# Nanobody design against a DUF1840 protein

The target was a DUF1840 domain-containing protein from Alcaligenaceae.

Target sequence: MIVTFRSKAAGAVIMLGEHAKPLLELAGKPSDIAGGTRGVFTPEQLGEAIRRIEAALGNERDPQFDETDPVEKEKAARYVGLKQRAFPLLDMLRKAHEQQVNVTWES

Starting nanobody, numbered sequentially along the chain: EVQLVESGGGLVQPGRSLTLSCAASGFTISNRVVGWYRQAPGKQRELVAAILRSSTTYADSVKGRFTISRDNAKNSIYLQMNSLRPEDTALYYCAIFELEKGGSWYRILKEYWGQGTQVTVSS

A model of the two together, with the target as the first chain:
């Protein structure tokens, strides 16, 4: 499933639904909405969504890998932290909040 | 100038098949995200099928009935629609996205849309 995020404040972003759903839940959407076909953050909801994501970024701890183990070394090379995974949505939410416009998503 | 021209729509009975084509010019489709969307009267446009790099994805309502494909040599994308139902009635659009990759996500740099081809499924 492809999820497309759109706002008048920023360029649109595409990601896989398996990546989008956890971010939407983190930003405060219930699981049935975060996994649904479409949704919106209204201007009134943007501040809280940003705050939730920023709090999660402050609590993130990187996993540790045993790089003497070839399997663990491959996992370390492929690891993508929450900051990188959340960036496009957080950036869009911040820009939309500044301009007081919606952020929408659809699949 | 990028142009997308859809064809292959028409009026068909339930249970029949159609193949939609989308010919692209002014832009190569290889290494691009390509997809089919549809819009029924009074409804928002929805994704039907897309090819994202090496992956294909389908709307749940069309899985097992529709197949998206790409022919890079003809610079065209196709939608094979089998076992058509009245609820498949819609204006079908092809779309091509120019993307910038950023980790597990893509930023859309440009969107190109065709004018659409009508599919009507009725007795």
């Amino acid at each position: 499933m492809i999820v497309t995020f759109r706002s008048k404040a920023a360029g649109a972003v595409i990601m896989l639904g398996e990546h989008a759903k956890p971010l939407l839940e983190l930003a405060g959407k219930p699981s049935d909405i975060a996994g649904g076909t479409r949704g919106v953050f209204t201007p009134e909801q943007l501040g809280e969504a940003i705050r939730r994501i920023e709090a999660a970024l402050g609590n993130e701890r990187d996993p540790q890998f045993d790089e003497t183990d070839p399997v663990e070394k491959e996992k370390a090379a492929r690891y993508v932290g929450l900051k990188q995974r959340a960036f496009p949505l957080l950036d869009m939410l911040r820009k939309a909040h500044e301009q007081q416009v919606n952020v929408t998503w659809e699949s | 100038e990028v142009q997308l021209v859809e064809s292959g729509g028409g009026l068909v009975q339930p249970g029949r098949s159609l193949t939609l084509s989308c010919a692209a010019s002014g832009f190569t489709i290889s290494n691009r995200v390509v997809g089919w969307y549809r819009q029924a009267p009074g409804k928002q446009r929805e994704l039907v099928a897309a090819i994202l790099r090496s992956s294909t994805t389908y709307a749940d309502s069309v899985k097992g009935r529709f197949t998206i494909s790409r022919d890079n040599a003809k610079n065209s994308i196709y939608l094979q629609m089998n076992s058509l139902r009245p609820e498949d009635t819609a204006l079908y659009y092809c779309a091509i996205f120019e993307l910038e990759k950023g980790g597990s996500w893509y930023r859309i740099l440009k969107e190109y849309w065709g004018q659409g081809t009508q599919v009507t499924v009725s007795s």

All structures and outcomes here were computed predictions, and none was measured in an experiment.

1. The CDR3 mutant S104G ranked about level with the starting design and was not kept. The serine had rested against target H19, whereas glycine hydrogen-bonded to it through the backbone. Binder W105 exchanged target V13 for R85, and binder R107 gained a salt bridge to target D91, with no net benefit.

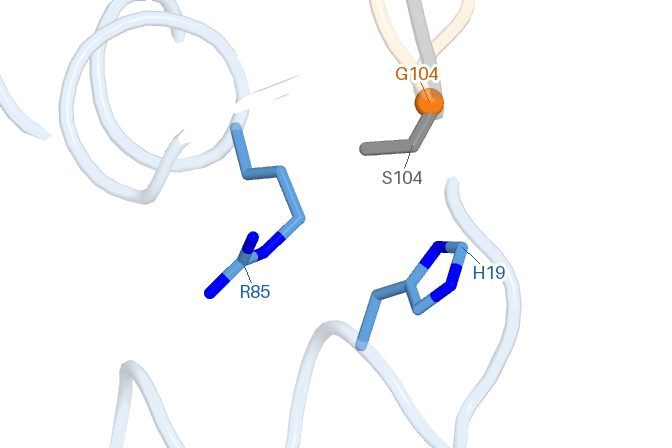
S104G beside target H19 and R85, with the old side chain gray, the new one orange and target residues blue. Throughout, dashed lines are the polar contacts of just the one model drawn; a bond that most other predictions lack is treated as absent in the text.

2. S55E and T56L, both in CDR2, together scored above the starting design and were carried forward. Neither original residue had a stable target contact. E55 now lay against target L16, perhaps through the nonpolar stem of its side chain, while L56 remained unengaged. Binder T57 lost its hydrogen bond to the target M1 backbone. The new packing may have helped, but neither mutation was tested alone.

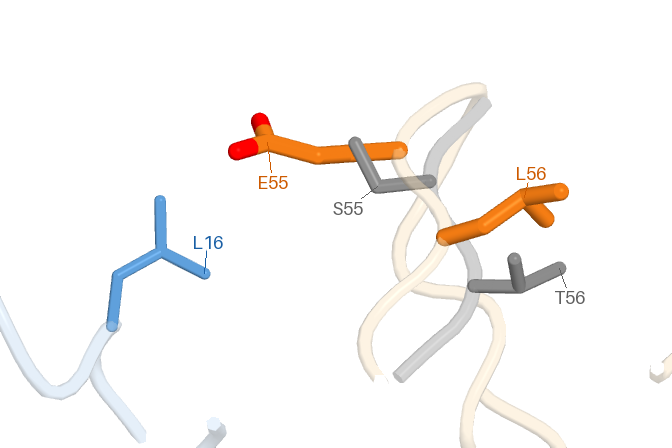
S55E and T56L with target L16.

3. Combining L52Y in CDR2 with Y106L in CDR3 put the mutant far below the best design so far. L52 had packed against target L16, and Y106 had shared a backbone hydrogen bond with target I14. The new complex could not be modelled with confidence, so its contacts offered no explanation.

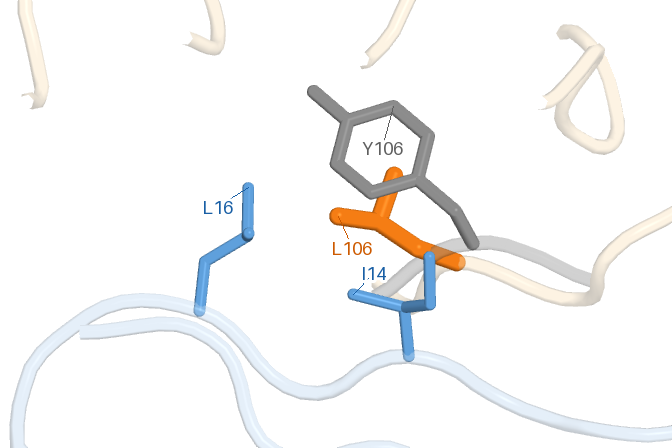
Y106L with target I14 and L16.

4. The CDR3 mutant carrying L99V and S104G ranked far higher and became the best design so far. L99 had only grazed target I14, and valine made no lasting contact. Position 104 stayed lightly in touch with target M15 and H19, adding V80. Binder T57 and W105 gained hydrogen bonds to the backbones of target M1 and Q84, respectively, although W105 left target V13 and binder R45 lost its salt bridge to target E106. Since S104G alone had been neutral earlier, L99V or the combination may have let the loop settle better.

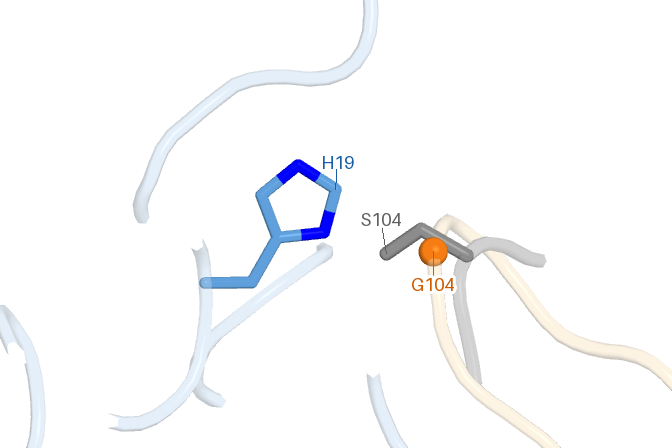
S104G near target H19.

5. With Y106M and E111W in CDR3, the design scored far lower. Y106 had bonded to the backbone of target I14, and E111 had formed a salt bridge with target R6. No reliable binding arrangement was predicted for the mutant. Tryptophan cannot supply that charge pairing, a plausible cost that could not be separated from the effect of Y106M.

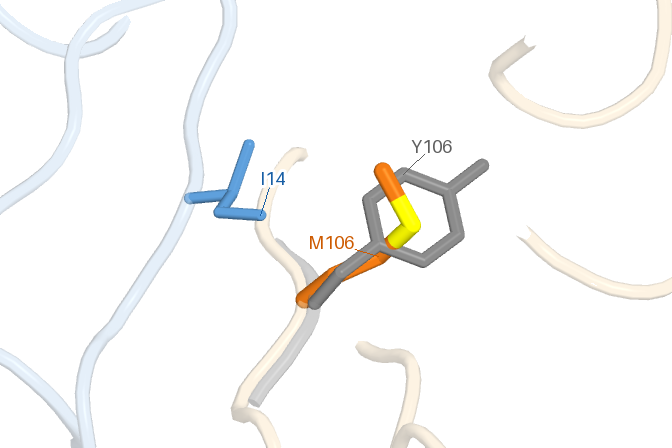
Y106M next to target I14.

6. V33I in CDR1 scored above the best design so far and was retained. Valine had just reached target I14, while isoleucine, one carbon larger, packed against it. The salt bridge from binder R45 to target E106 returned, as did the contact of binder W105 with target V13. This single mutation probably worked by filling a little more space beside a hydrophobic target side chain.

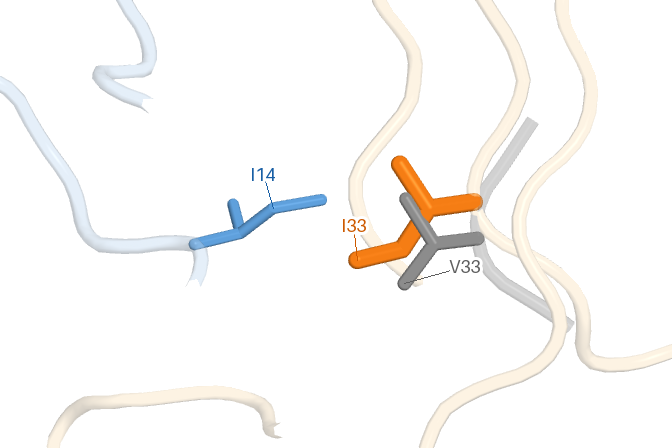
V33I next to target I14.

7. The CDR2 mutations A50R and T57F ranked far lower as a pair. Arginine still contacted target I2, as alanine had. Phenylalanine lay against target I2 and L16, giving up threonine's packing and hydrogen bond at target M1. CDR3 gained contacts, but binder I33 lost its packing on target I14, and framework Q44 and R45 each lost an interaction with target R38. The two larger side chains may have displaced the binder.

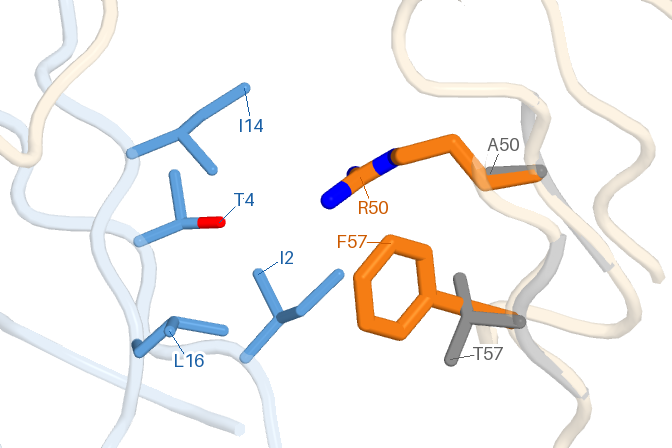
A50R and T57F with target I2, T4, I14 and L16, the old binder superimposed on the new pose.

8. T57V in CDR2 with W105Y in CDR3 scored about the same as the best design so far, which stayed in place. Valine packed against target M1 and I2 but lacked the hydroxyl for threonine's hydrogen bond. Tyrosine preserved tryptophan's contacts with target V13 and P88, though not those with F87 and the Q84 backbone. Binder I33 also lost its packing on target I14. A similar shape at 57 and an aromatic ring at 105 seemed sufficient, unless opposing effects cancelled.

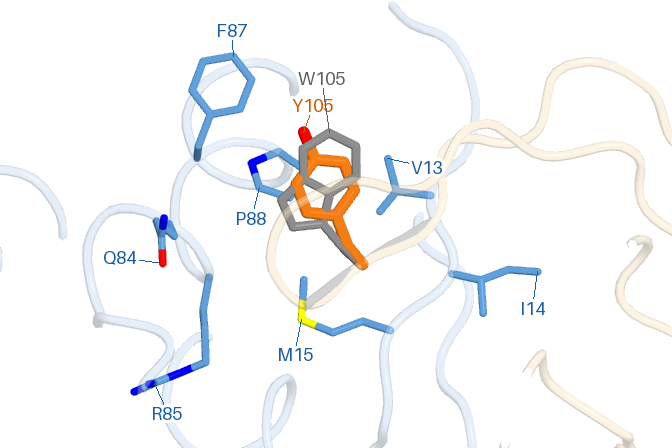
W105Y among target V13, I14, M15, Q84, R85, F87 and P88.

9. A50F in CDR2 with Y106V in CDR3 scored far below the best design so far. Phenylalanine reached target I14 as well as I2, and valine kept tyrosine's backbone bond and packing at target I14. However, binder I33 lost its hold on that residue, and framework R45 lost its bonds to target R38 and E106. Crowding at position 50 was a plausible cause, though losing the ring at 106 may also have mattered.

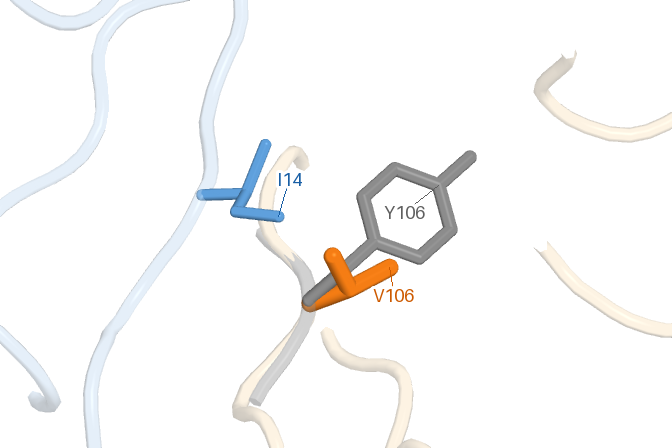
Y106V beside target I14.

10. The mutant with W105E and R107L in CDR3 ranked lower. Glutamate touched target V13, M15 and P88, but lacked tryptophan's F87 packing and Q84 hydrogen bond. Leucine settled against target G11, one of several residues that arginine had brushed. Binder T57 lost its bond to target M1, and binder Y106 its packing on target I14. A charge at 105 probably suited this nonpolar patch less well than either aromatic ring, although R107L could have contributed.

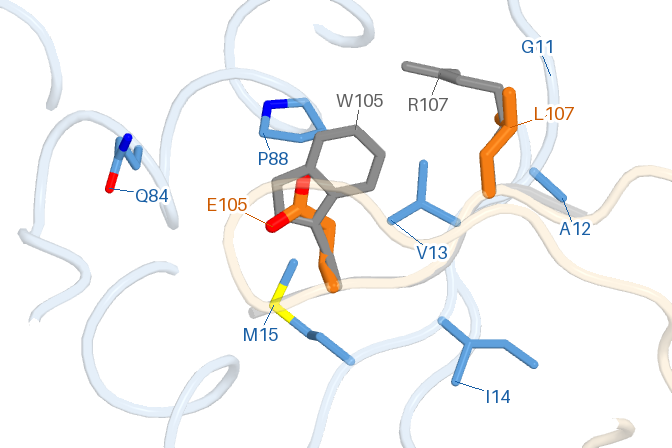
W105E and R107L with target G11 through M15, Q84 and P88.

11. R107K alone left the ranking essentially unchanged and was not adopted. This CDR3 arginine had skimmed target G11, A12, V13, F87 and D91, while lysine skimmed only A12. Binder L52, W105 and Y106 each lost a packing contact. Arginine's light contacts appeared dispensable, at least with the positive charge preserved.

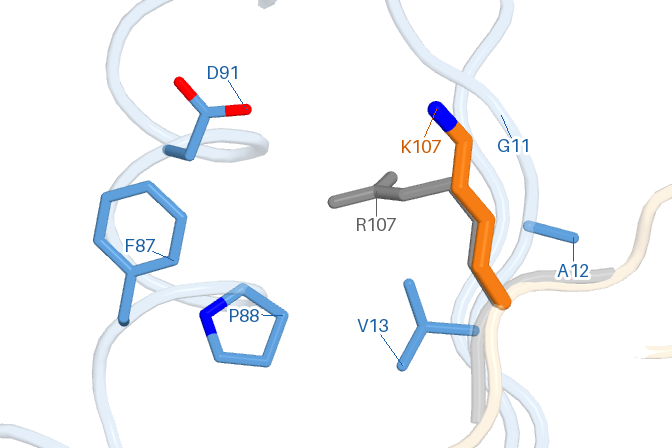
R107K with target G11, A12, V13, F87, P88 and D91.

12. Pairing L52I in CDR2 with I108T in CDR3 gave a far lower rank. Position 52 kept target I2 but lost L16. Threonine at 108 retained the backbone pairing and packing with target A12 and added another hydrogen bond there, but no longer packed against target I14. The extra polar bond apparently could not make up for the hydrophobic contacts lost at the two sites.

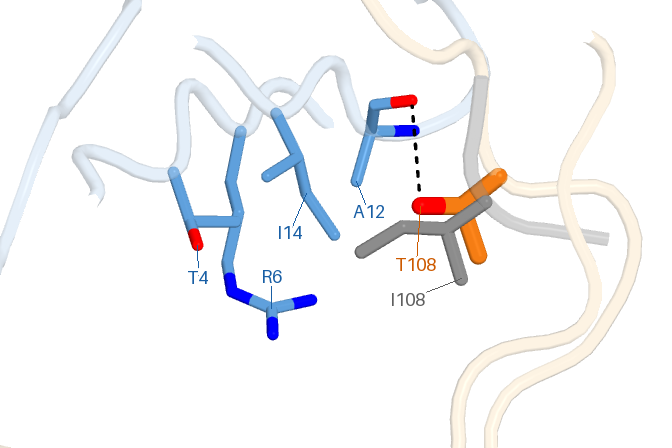
I108T with target T4, R6, A12 and I14.

13. A59G in CDR2 and F97I in CDR3 together scored below the best design so far. Without alanine's methyl group, position 59 scarcely reached target M1, while isoleucine at 97 still packed against target I14. Binder E55 regained target L16, but binder I33 lost its packing on target I14, and framework L47 lost its target M1 contact and its backbone bond to target S107. Either smaller side chain could have loosened the fit.

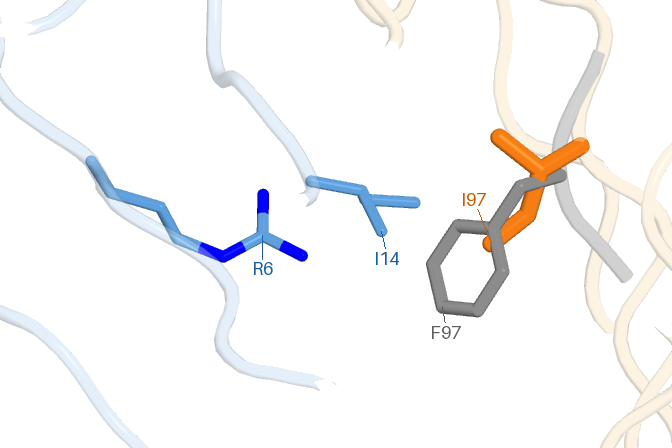
F97I with target R6 and I14.

14. The single CDR2 mutation A50D ranked far lower. Alanine had sat against target I2, and with aspartate the binder could not be placed confidently. The likely reason was the cost of burying a charged group against a hydrophobic side chain. Together with the arginine and phenylalanine mutants, this suggested a site suited to a small nonpolar residue.

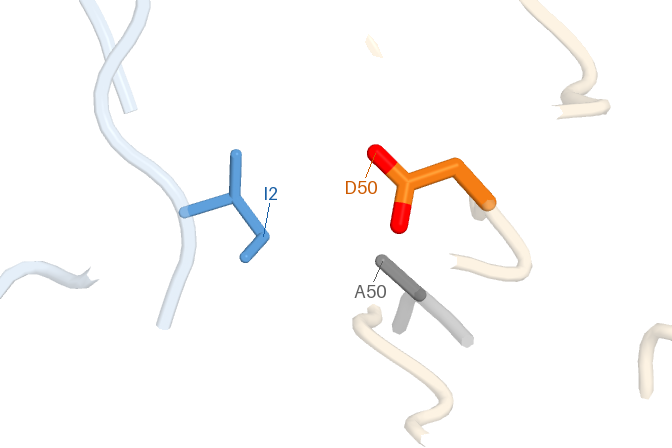
A50D beside target I2.

15. G104L with I108D, both in CDR3, scored far below the best design so far. Glycine had lightly touched target M15 and H19, while I108 had bonded to the target A12 backbone and packed against A12 and I14. The mutant's predicted complex was too uncertain to interpret. As with I108T, losing a hydrophobic side chain may have hurt, but leucine could also have disturbed the loop at 104.

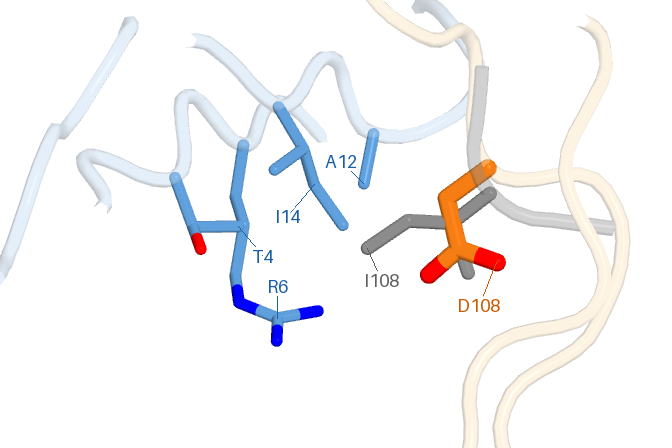
I108D with target T4, R6, A12 and I14.

16. The mutant combining I33Y in CDR1 with E111D in CDR3 ranked far lower. Tyrosine still packed against target I14, but aspartate lost the salt bridge to target R6, probably because it is one carbon shorter than glutamate. Framework contacts with target R38 and E106 were also lost, despite gains in CDR2 and CDR3. Both the shortened acid and the extra bulk at 33 remained possible causes.

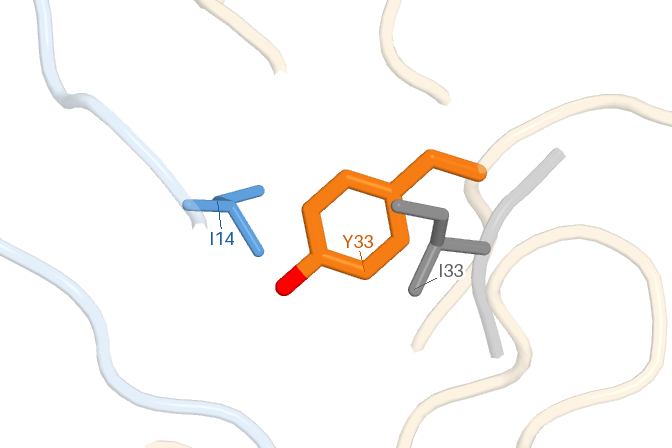
I33Y beside target I14.

17. F97T and G103N in CDR3 scored below the best design so far. Threonine hardly reached target I14, where phenylalanine had packed. Asparagine rested against target Q84, whereas glycine had only brushed target V80, Q84 and R85. Binder R45, L47 and T57 lost interactions with target E106, S107 and M1, respectively. Reduced hydrophobic cover of target I14 may have outweighed the new contact, though the mutations were not separated.

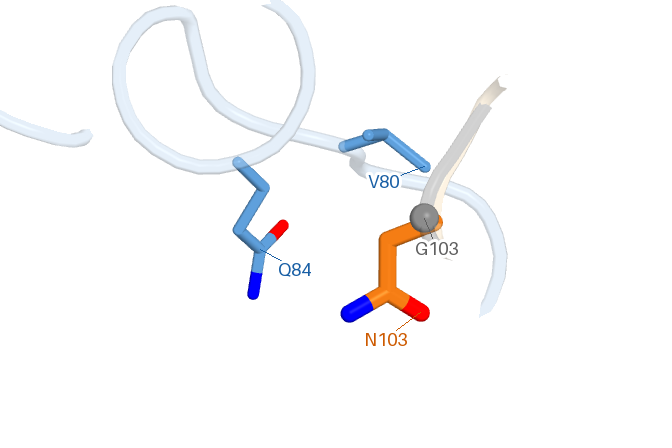
G103N near target V80 and Q84.

The best design overall was mutant 6, which carried V33I, S55E, T56L, L99V and S104G. It ranked far higher than the starting design, and its interface was predicted with confidence.

Final sequence: EVQLVESGGGLVQPGRSLTLSCAASGFTISNRIVGWYRQAPGKQRELVAAILRSELTYADSVKGRFTISRDNAKNSIYLQMNSLRPEDTALYYCAIFEVEKGGGWYRILKEYWGQGTQVTVSS

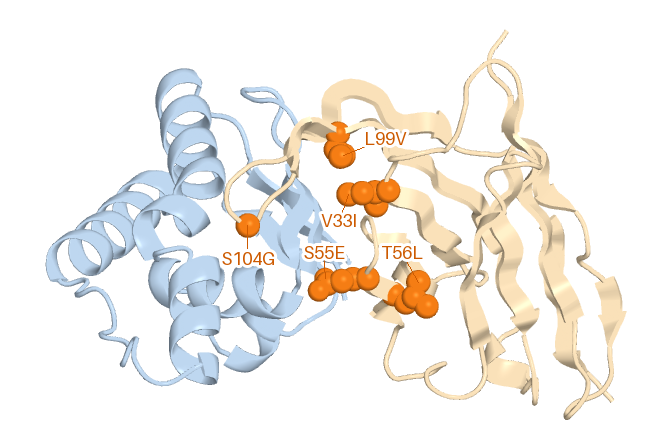
The whole final complex, with the target pale blue, the binder pale orange and side chains that differ from the start as orange spheres.

The predictions favored a binder that paired its CDR3 backbone with the target segment from A12 to I14 and surrounded target I14 with hydrophobic side chains. Binder Y106 and I108 supplied both backbone bonds and packing, joined around I14 by binder F97 and I33. Isoleucine at 33 was the only improvement traced to a single mutation. An aromatic residue at binder 105 suited the target patch of V13, F87 and P88, and glutamate at binder 111 had the charge and reach for target R6.

Around target M1, I2 and L16, the models preferred compact, mostly nonpolar binder residues: alanine at 50 and 59, leucine at 52, and threonine or perhaps valine at 57. Framework Q44, R45 and L47 extended the interface to target R38, E106 and S107. Binder positions 104 and 107 tolerated modest substitutions.

The clearest thing to avoid was aspartate at binder 50. Paired mutations also argued, less directly, against bulk at binder 33 or 50, negative charge at 105, polar residues at 108, and replacing F97, Y106 or E111. Added contacts often accompanied a lower rank when established ones were lost, so the predictions favored small adjustments that preserved the fit across the whole interface.